A glutamate on a helix of the target, an MmcQ-like protein from the Bacteroidota/Chlorobiota group, sat at the centre of this site, with the CDR2 loop of a nanobody gathered around it. All structures and binding outcomes here were computed, and none was measured.

Target: MNIEELREFCLSLKASEESFPFDDNILVFSVKGKMFCLVNITKYEFINIKCDPEEAVELREQYAEVTPGWHMNKKHWNSVQINGKISDKLLRKWIFNSYELVVKRLPKKVQEELF

Starting nanobody: QVQLVESGGGLVQPGGSLRLSCAASGFTFTFEDFLSMGWFRQAPGQGLEAVAAISLYGRLTYYADSVKGRFTISRDNSKNTLYLQMNSLRAEDTAVYYCAAALIYTFRRPSGYDYWGQGTLVTVSS

Co-folded model of the target and the binder:
């Protein structure tokens, strides 16, 4: 998955927005101000995505490409290498899981606006 | 490719319950490619109405105001199946119910759904 394909998928999610809130190298995808996917676009080596804590540990055990979130809360975030070993299909599923988790924590009124 | 087949429709009295199922099948599909699945209905002489929808992992759901508290959507990704539990049925719930699946995240818009079932008739009558 190249950066253009990543952007297209993340921005296809309802109310998803991209920004550079930290510096010009870290592209962040957010919904209603809450981050669900982060990527260094200059190096483009891995993405950071949200995951339930127990599932996050299981994925790290199952996939060598999945590690504790770099510069993120390691309980809730994973880093996933973009080196071709993780399929585009699986990456999209994990990004969408992150989006679902983030949206679920929004106020119920806000969640209803996204439907 | 993908075929969606609804079942569980029929004739039921007002106040009764039905459970609709939608089985997905196909040679090379993955059920978890469907970021959204939903139930739509069409009563005689009426347009298509979004009844309920559910996201891939089930955390996000939509219900039409007319069915909130009475209907429950669920999906079992391990069985490639979508469900609609319909309780406290009313005469106005009489319609053909369609299962639909989308490769994108969408809930209410029929045009966002890529695959459709043939429909199952639900009749609520004394």
């Amino acid at each position: 998955m190249n950066i253009e394909e990543l952007r297209e998928f993340c921005l296809s999610l309802k109310a998803s927005e991209e920004s550079f809130p930290f510096d010009d190298n870290i592209l962040v995808f957010s919904v209603k101000g809450k981050m669900f996917c982060l990527v260094n676009i200059t190096k483009y080596e891995f993405i950071n995505i949200k995951c339930d804590p127990e599932e996050a540990v299981e994925l790290r055990e199952q996939y060598a490409e999945v590690t504790p979130g770099w510069h993120m809360n390691k309980k809730h975030w994973n880093s996933v290498q973009i080196n071709g070993k993780i399929s585009d299909k699986l990456l999209r599923k994990w990004i969408f899981n992150s989006y679902e988790l983030v949206v679920k924590r929004l106020p119920k009124k806000v969640q209803e606006e996204l439907f | 490719q993908v075929q969606l087949v609804e079942s569980g429709g029929g004739l039921v009295q007002p106040g009764g319950s039905l459970r609709l199922s939608c089985a997905a099948s196909g040679f090379t599909f993955t059920f978890e490619d469907f970021l959204s699945m939903g139930w739509f209905r069409q009563a005689p002489g009426q347009g298509l109405e979004a009844v309920a929808a559910i996201s891939l992992y089930g955390r996000l759901t939509y219900y039409a105001d007319s069915v909130k508290g009475r209907f429950t959507i669920s999906r079992d990704n391990s069985k490639n199946t979508l469900y609609l539990q319909m309780n406290s049925l009313r005469a106005e719930d009489t319609a053909v119910y369609y299962c639909a699946a989308a490769l994108i995240y969408t809930f209410r818009r029929p045009s966002g759904y890529d695959y459709w079932g043939q429909g199952t008739l639900v009749t609520v009558s004394s």

Numbering ran sequentially along each chain, without an antibody scheme. The glutamate, target E100, met binder S55, L56, Y57, R59 and L60. CDR1 reached target K89 and K93, while CDR3 lay against target F96, Y99 and F115. Each mutant was made from the baseline, the best design up to that point, and every replacement was in the binder.

## Mutant 1: R59I

R59 in CDR2 formed salt bridges with target D52 and E100, hydrogen-bonded to N97 and lay against L101 and K104. With isoleucine there, predicted affinity was much lower. No reliable pose emerged, but removing those polar contacts from an otherwise unchanged loop probably left nothing to compensate.

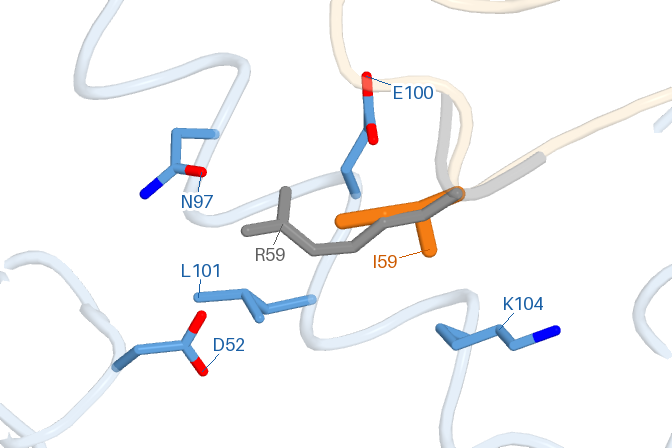
R59I laid onto the earlier pose, with the old side chain gray, the new one orange and target D52, N97, E100 and K104 blue. In every panel, a dashed line is a polar contact in that particular model; only those that persist from model to model count as bonds in the text.

## Mutant 2: Y57S

Y57, also in CDR2, rested on target F96, N97 and E100 and hydrogen-bonded to the K93 backbone. Serine was strongly disfavored by the calculation. The complex could not be placed with confidence; losing the ring, with nothing else altered, may have left this stretch of helix poorly covered.

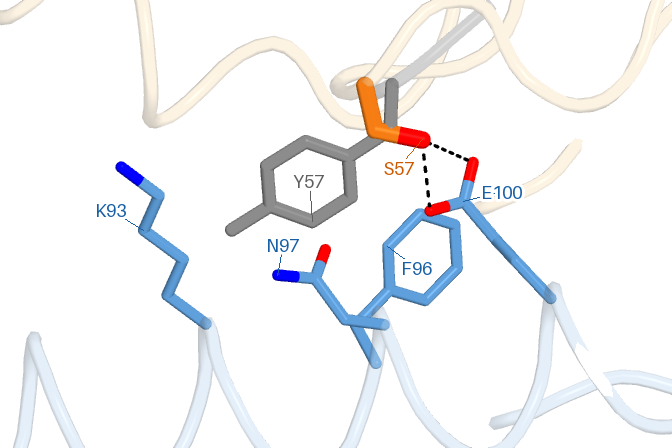
Y57S beside target K93, F96, N97 and E100.

## Mutant 3: R59K/L60I

Lysine replaced the salt-bridging R59, and isoleucine replaced L60, which touched target E100, V103, K104 and F115. The pair was predicted to bind worse, and its pose was uncertain. The penalty was smaller than for R59I, perhaps because the charge survived, although the two replacements could not be separated.

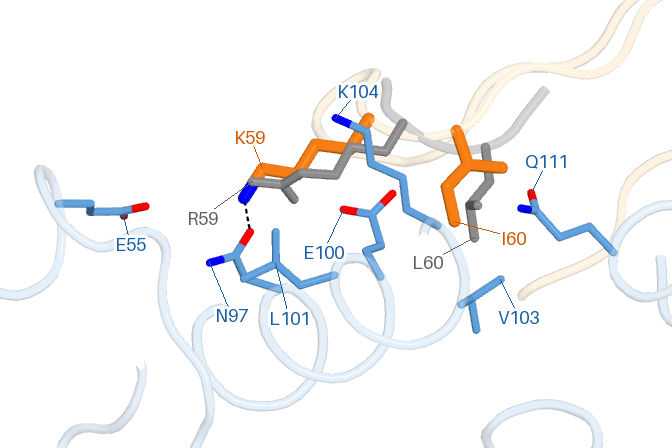
R59K/L60I with target N97, E100, V103 and K104.

## Mutant 4: Y105V

Y105 in CDR3 lay against target K14, F96 and Y99. Valine was predicted to boost binding, and this mutant became the baseline. V105 kept F96, gave up K14 and Y99, and picked up F115. Elsewhere, binder L35 lost target F9 and binder S55 lost target F96. A compact hydrophobic side chain probably fitted the two phenylalanines better, since the gain came despite these losses.

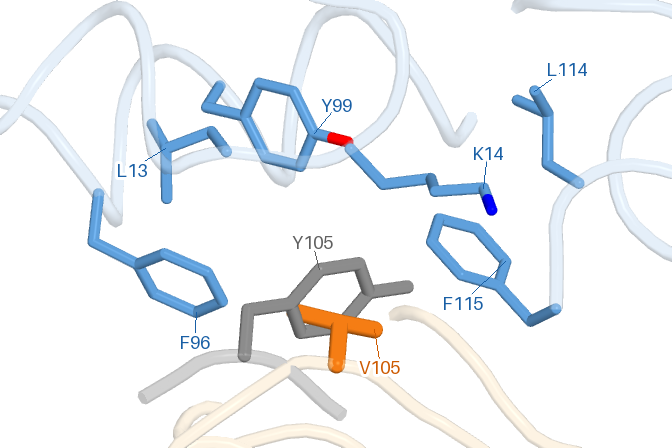
Y105V among target K14, F96, Y99 and F115.

## Mutant 5: Y57R

In the new baseline, Y57 still covered target F96, N97 and E100, with its backbone bonded to E100. Arginine was predicted to be highly deleterious and gave no dependable pose. A positive charge near the glutamate was apparently no substitute for the ring in this loop.

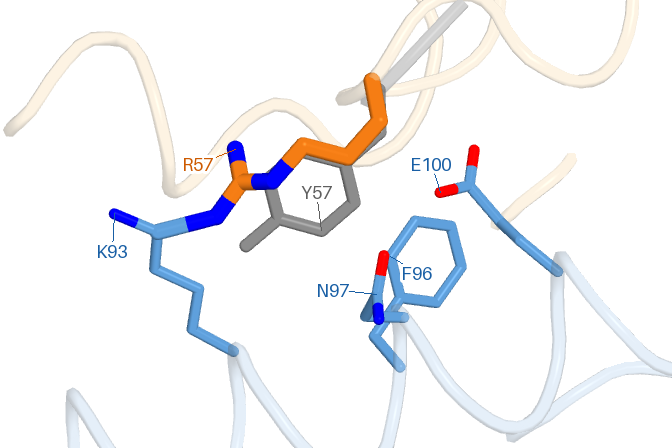
Y57R near target K93, F96, N97 and E100.

## Mutant 6: S55T/Y57H/F107I

S55 hydrogen-bonded to target E100, Y57 lay on the same helix, and F107 in CDR3 touched target F115. Replacing them with threonine, histidine and isoleucine lowered predicted affinity sharply. Each kept something of the old chemistry, and without a trustworthy pose none could be singled out as the cause.

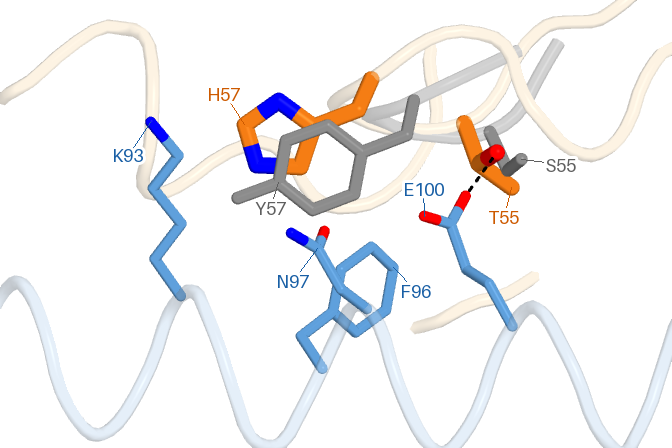
Y57H and S55T with target K93, F96, N97 and E100.

## Mutant 7: D33S/R59Y

D33 in CDR1 by now only grazed target K89, whereas R59 retained its salt bridges to target D52 and E100. The calculation strongly disfavored serine and tyrosine in their places, and the new contacts remained unresolved. R59 had more to lose, making its replacement the likelier cause, though this was not isolated.

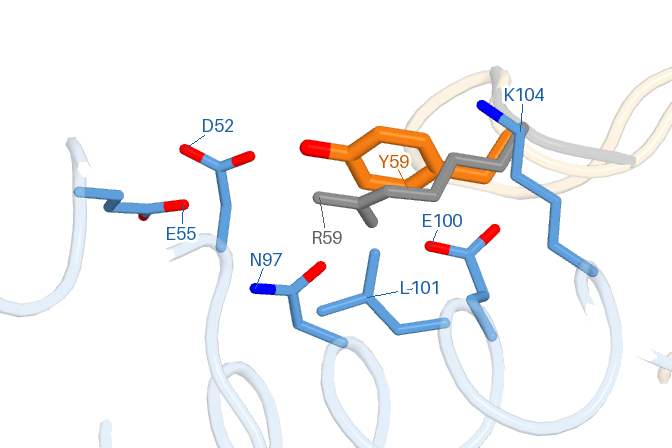
R59Y beside target D52, N97, E100 and K104.

## Mutant 8: L35W/R59D/F107N

L35 in CDR1 touched target F96, R59 paired with the target's carboxylates, and F107 touched target F115. This mutant was predicted to bind far worse and had no well-defined pose. Aspartate could have been repelled by D52 and E100, but tryptophan's bulk or asparagine's polarity might also have spoiled the hydrophobic contacts.

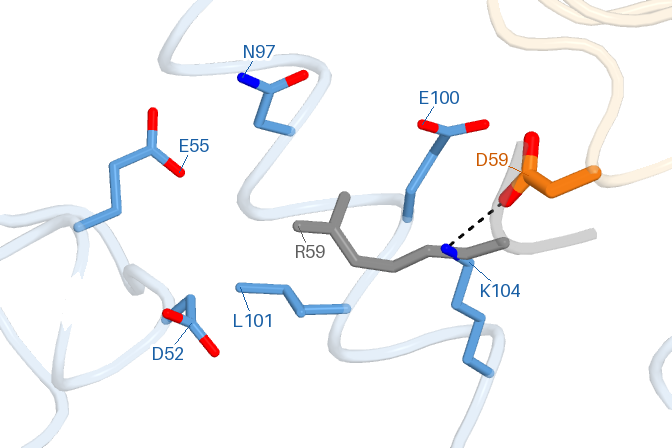
R59D near target D52, E55, E100 and K104.

## Mutant 9: R59I

Isoleucine again replaced the arginine that bridged target D52 and E100, now with V105 present. It was again predicted to diminish binding greatly, with no reliable pose. The CDR3 change evidently did not offset the loss in CDR2.

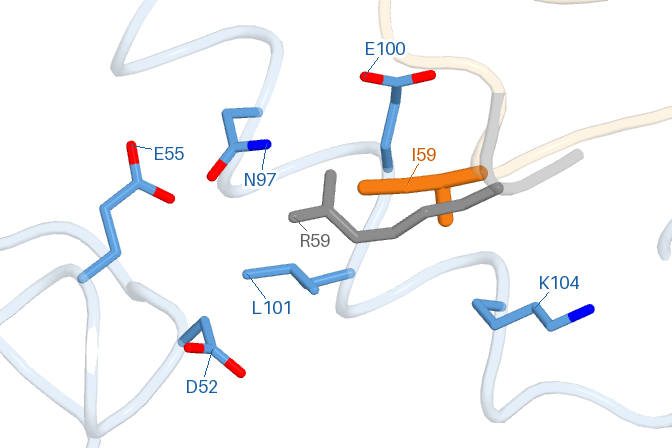
R59I with target D52, N97, E100, L101 and K104.

## Mutant 10: L60I

L60, which touched target E100, V103, K104 and F115, was this time replaced alone. Predicted affinity was lower. I60 held on to E100, V103 and F115 but lost K104, suggesting that branching nearer the backbone suited this surface less well. The same effect may have contributed in mutant 3.

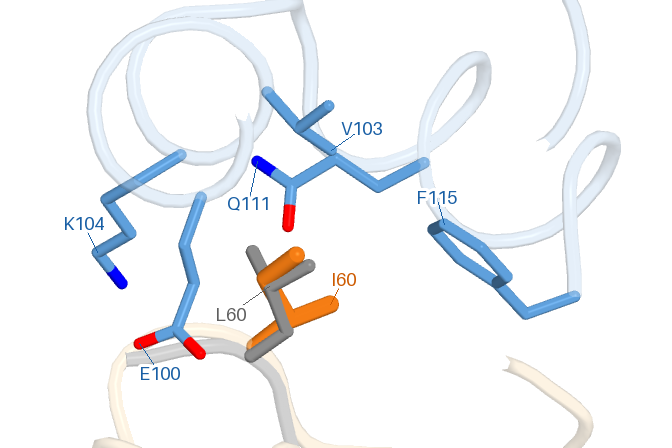
L60I among target E100, V103, K104 and F115.

## Mutant 11: S55D

Aspartate replaced S55, whose hydroxyl bonded to target E100. The change was predicted to be severely deleterious. Although the pose was uncertain, the chemistry offered a likely reason: a hydrogen-bond donor had become a negative charge next to the target's carboxylate.

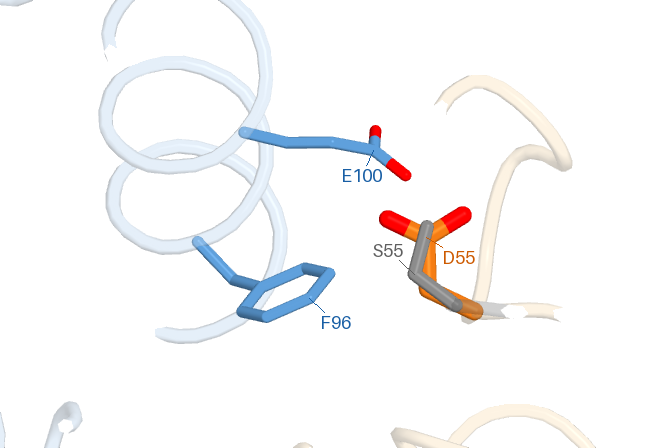
S55D beside target F96 and E100.

## Mutant 12: R59I/A102S

The replacement of R59, partner to target D52 and E100, came here with serine at A102, a CDR3 residue lacking any consistent target contact. Predicted affinity was much lower, and no clear pose formed. This resembled R59I alone, so the added serine appeared to offer no rescue.

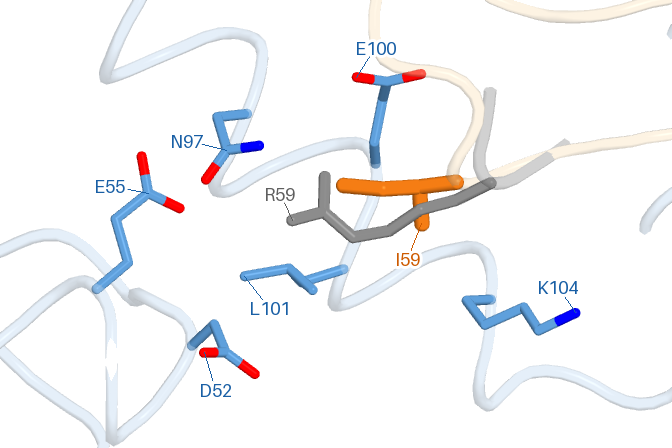
R59I near target D52, E55, N97 and E100.

## Mutant 13: Y57Q

Glutamine replaced the ring lying across target F96, N97 and E100. The mutant was heavily disfavored by the calculation, and its contacts could not be assigned. A flexible amide presumably failed to reproduce tyrosine's fit while the surrounding residues stayed the same.

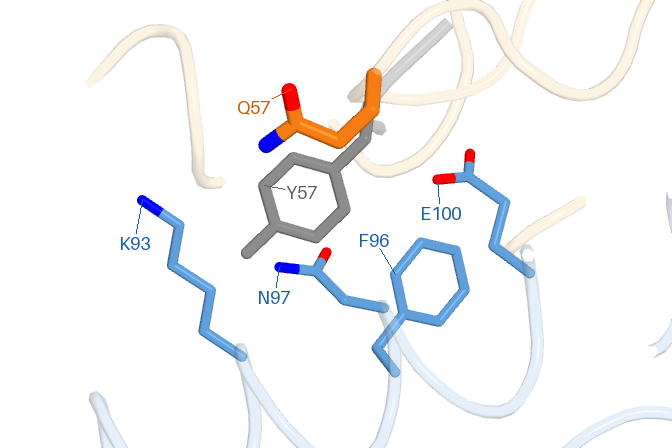
Y57Q with target K93, F96, N97 and E100.

## Mutant 14: E32W/L60H/F107I

E32 in CDR1 formed a salt bridge with target K93, L60 sat against the helix around target V103, and F107 met target F115. Together the replacements were predicted to diminish binding greatly. No dependable pose resulted; the lost charge pair, the more polar histidine and the missing phenyl ring were all plausible contributors.

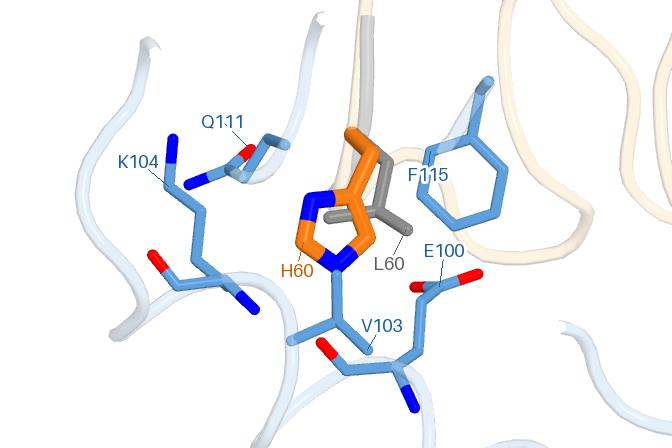
L60H laid onto the earlier pose, with target E100, V103, K104 and F115.

## Mutant 15: T61Y

T61 in CDR2 only brushed target K108. Tyrosine was predicted to be neutral and was not carried forward. Y61 made just glancing contact with target K104 and K108, suggesting a peripheral position with room for a ring but little to gain from one.

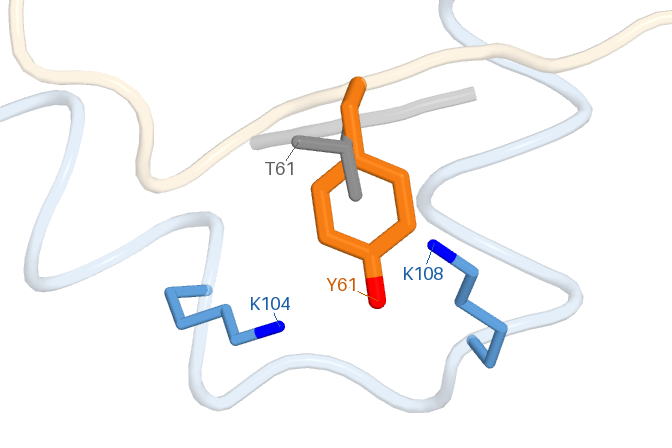
T61Y near target K104 and K108.

## Mutant 16: T30P/L56I/Y57E

T30 in CDR1 hydrogen-bonded to target K89, L56 touched target F96, and Y57 spanned F96, N97 and E100. The mutant was predicted to bind much worse and could not be positioned reliably. Glutamate near target E100 was one possible cause, but proline also removed a hydroxyl and isoleucine changed the shape facing F96.

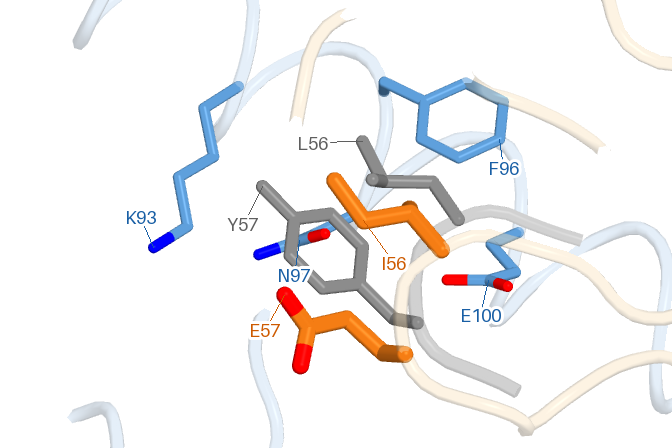
Y57E and L56I beside target K93, F96, N97 and E100.

## Mutant 17: Y57S/R59I

These replacements removed both the Y57 ring over target F96 and N97 and the R59 salt bridges to target D52 and E100. Predicted affinity was higher, and the pair joined V105 in the baseline.

S57 hydrogen-bonded to E100 through both side chain and backbone, while I59 lay against target E100, L101 and K104. Binder R109 gained hydrogen bonds to the backbone of target L114 and F115, and binder L60 lost F115. Each replacement had been strongly disfavored alone, so the benefit belonged to the combination. Perhaps serine could take over the polar contact with E100 only once arginine had left, and isoleucine sufficed only once serine supplied that contact.

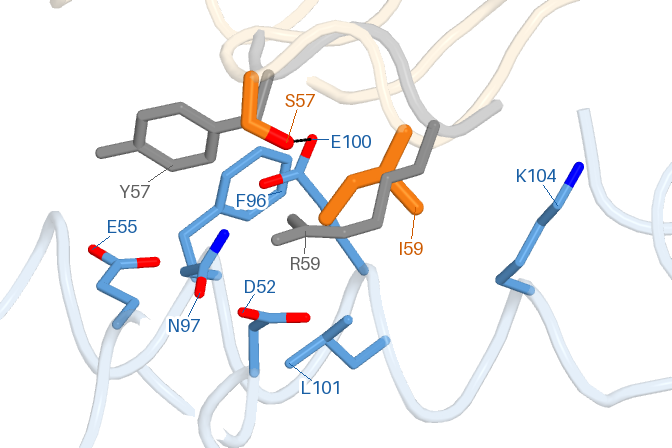
Y57S/R59I with target F96, N97, E100, L101 and K104.

## Mutant 18: T28S/G58S/I104R

T28 in CDR1 and I104 in CDR3 had no persistent target contact, and G58 in CDR2 only skimmed target E100. The three replacements were predicted to be beneficial and were kept. S28 and R104 still made no lasting contact, and S58 remained marginal. Binder S57 gained a hydrogen bond to target N97, while binder R109 lost its bonds to the target backbone. CDR2 may have shifted subtly, but the contacts did not clearly explain the gain or assign it to one replacement.

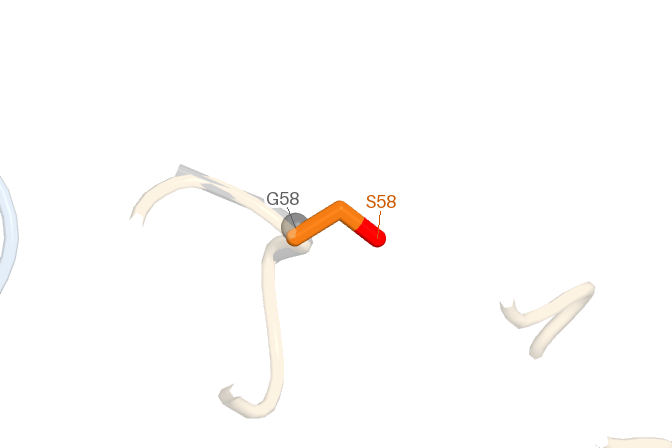
G58S, with no target residue close enough to be drawn.

## What the predictions favored

The best design was mutant 18, carrying T28S/Y57S/G58S/R59I/I104R/Y105V. It was predicted to bind far better than the starting nanobody, with a confidently modelled interface.

Final nanobody: QVQLVESGGGLVQPGGSLRLSCAASGFSFTFEDFLSMGWFRQAPGQGLEAVAAISLSSILTYYADSVKGRFTISRDNSKNTLYLQMNSLRAEDTAVYYCAAALRVTFRRPSGYDYWGQGTLVTVSS

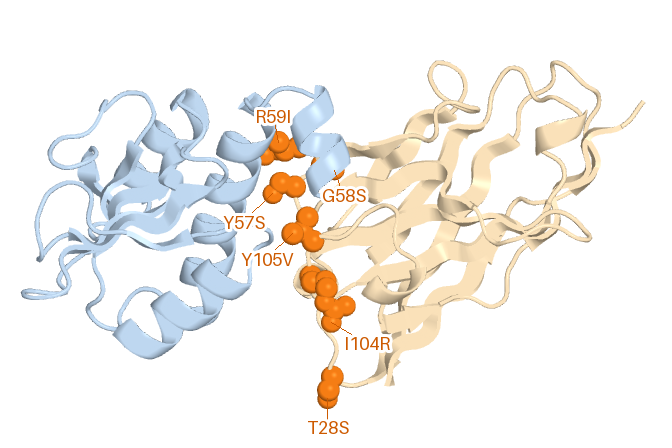
The final complex, with the target pale blue, the binder pale orange and side chains differing from the start as orange spheres.

The predictions favored small hydrogen-bond donors around target E100, supplied by binder S55 and S57, with S57 also reaching N97. Hydrophobic side chains flanked this polar centre. Binder I59 and L60 covered the helix from E100 to K104, binder L35, L56 and V105 met target F96, and V105 and F107 met target F115. Leucine was preferred to isoleucine at 60, and valine to tyrosine at 105.

Polar contacts completed the interface, though their individual worth was untested. Binder T30 bonded to target K89, binder E32 paired with target K93, and framework K68 paired with target E112. The backbone of binder T61 bonded to target K108, and binder R108 to the target backbone at E112 and F115. Binder R109 ended near target K14, a possible source of repulsion.

The calculations argued against acidic side chains facing E100, most clearly at binder position 55, and against replacing Y57 or R59 without the other. Those two positions were best chosen as a pair: tyrosine with arginine or, more favorably in the predictions, serine with isoleucine.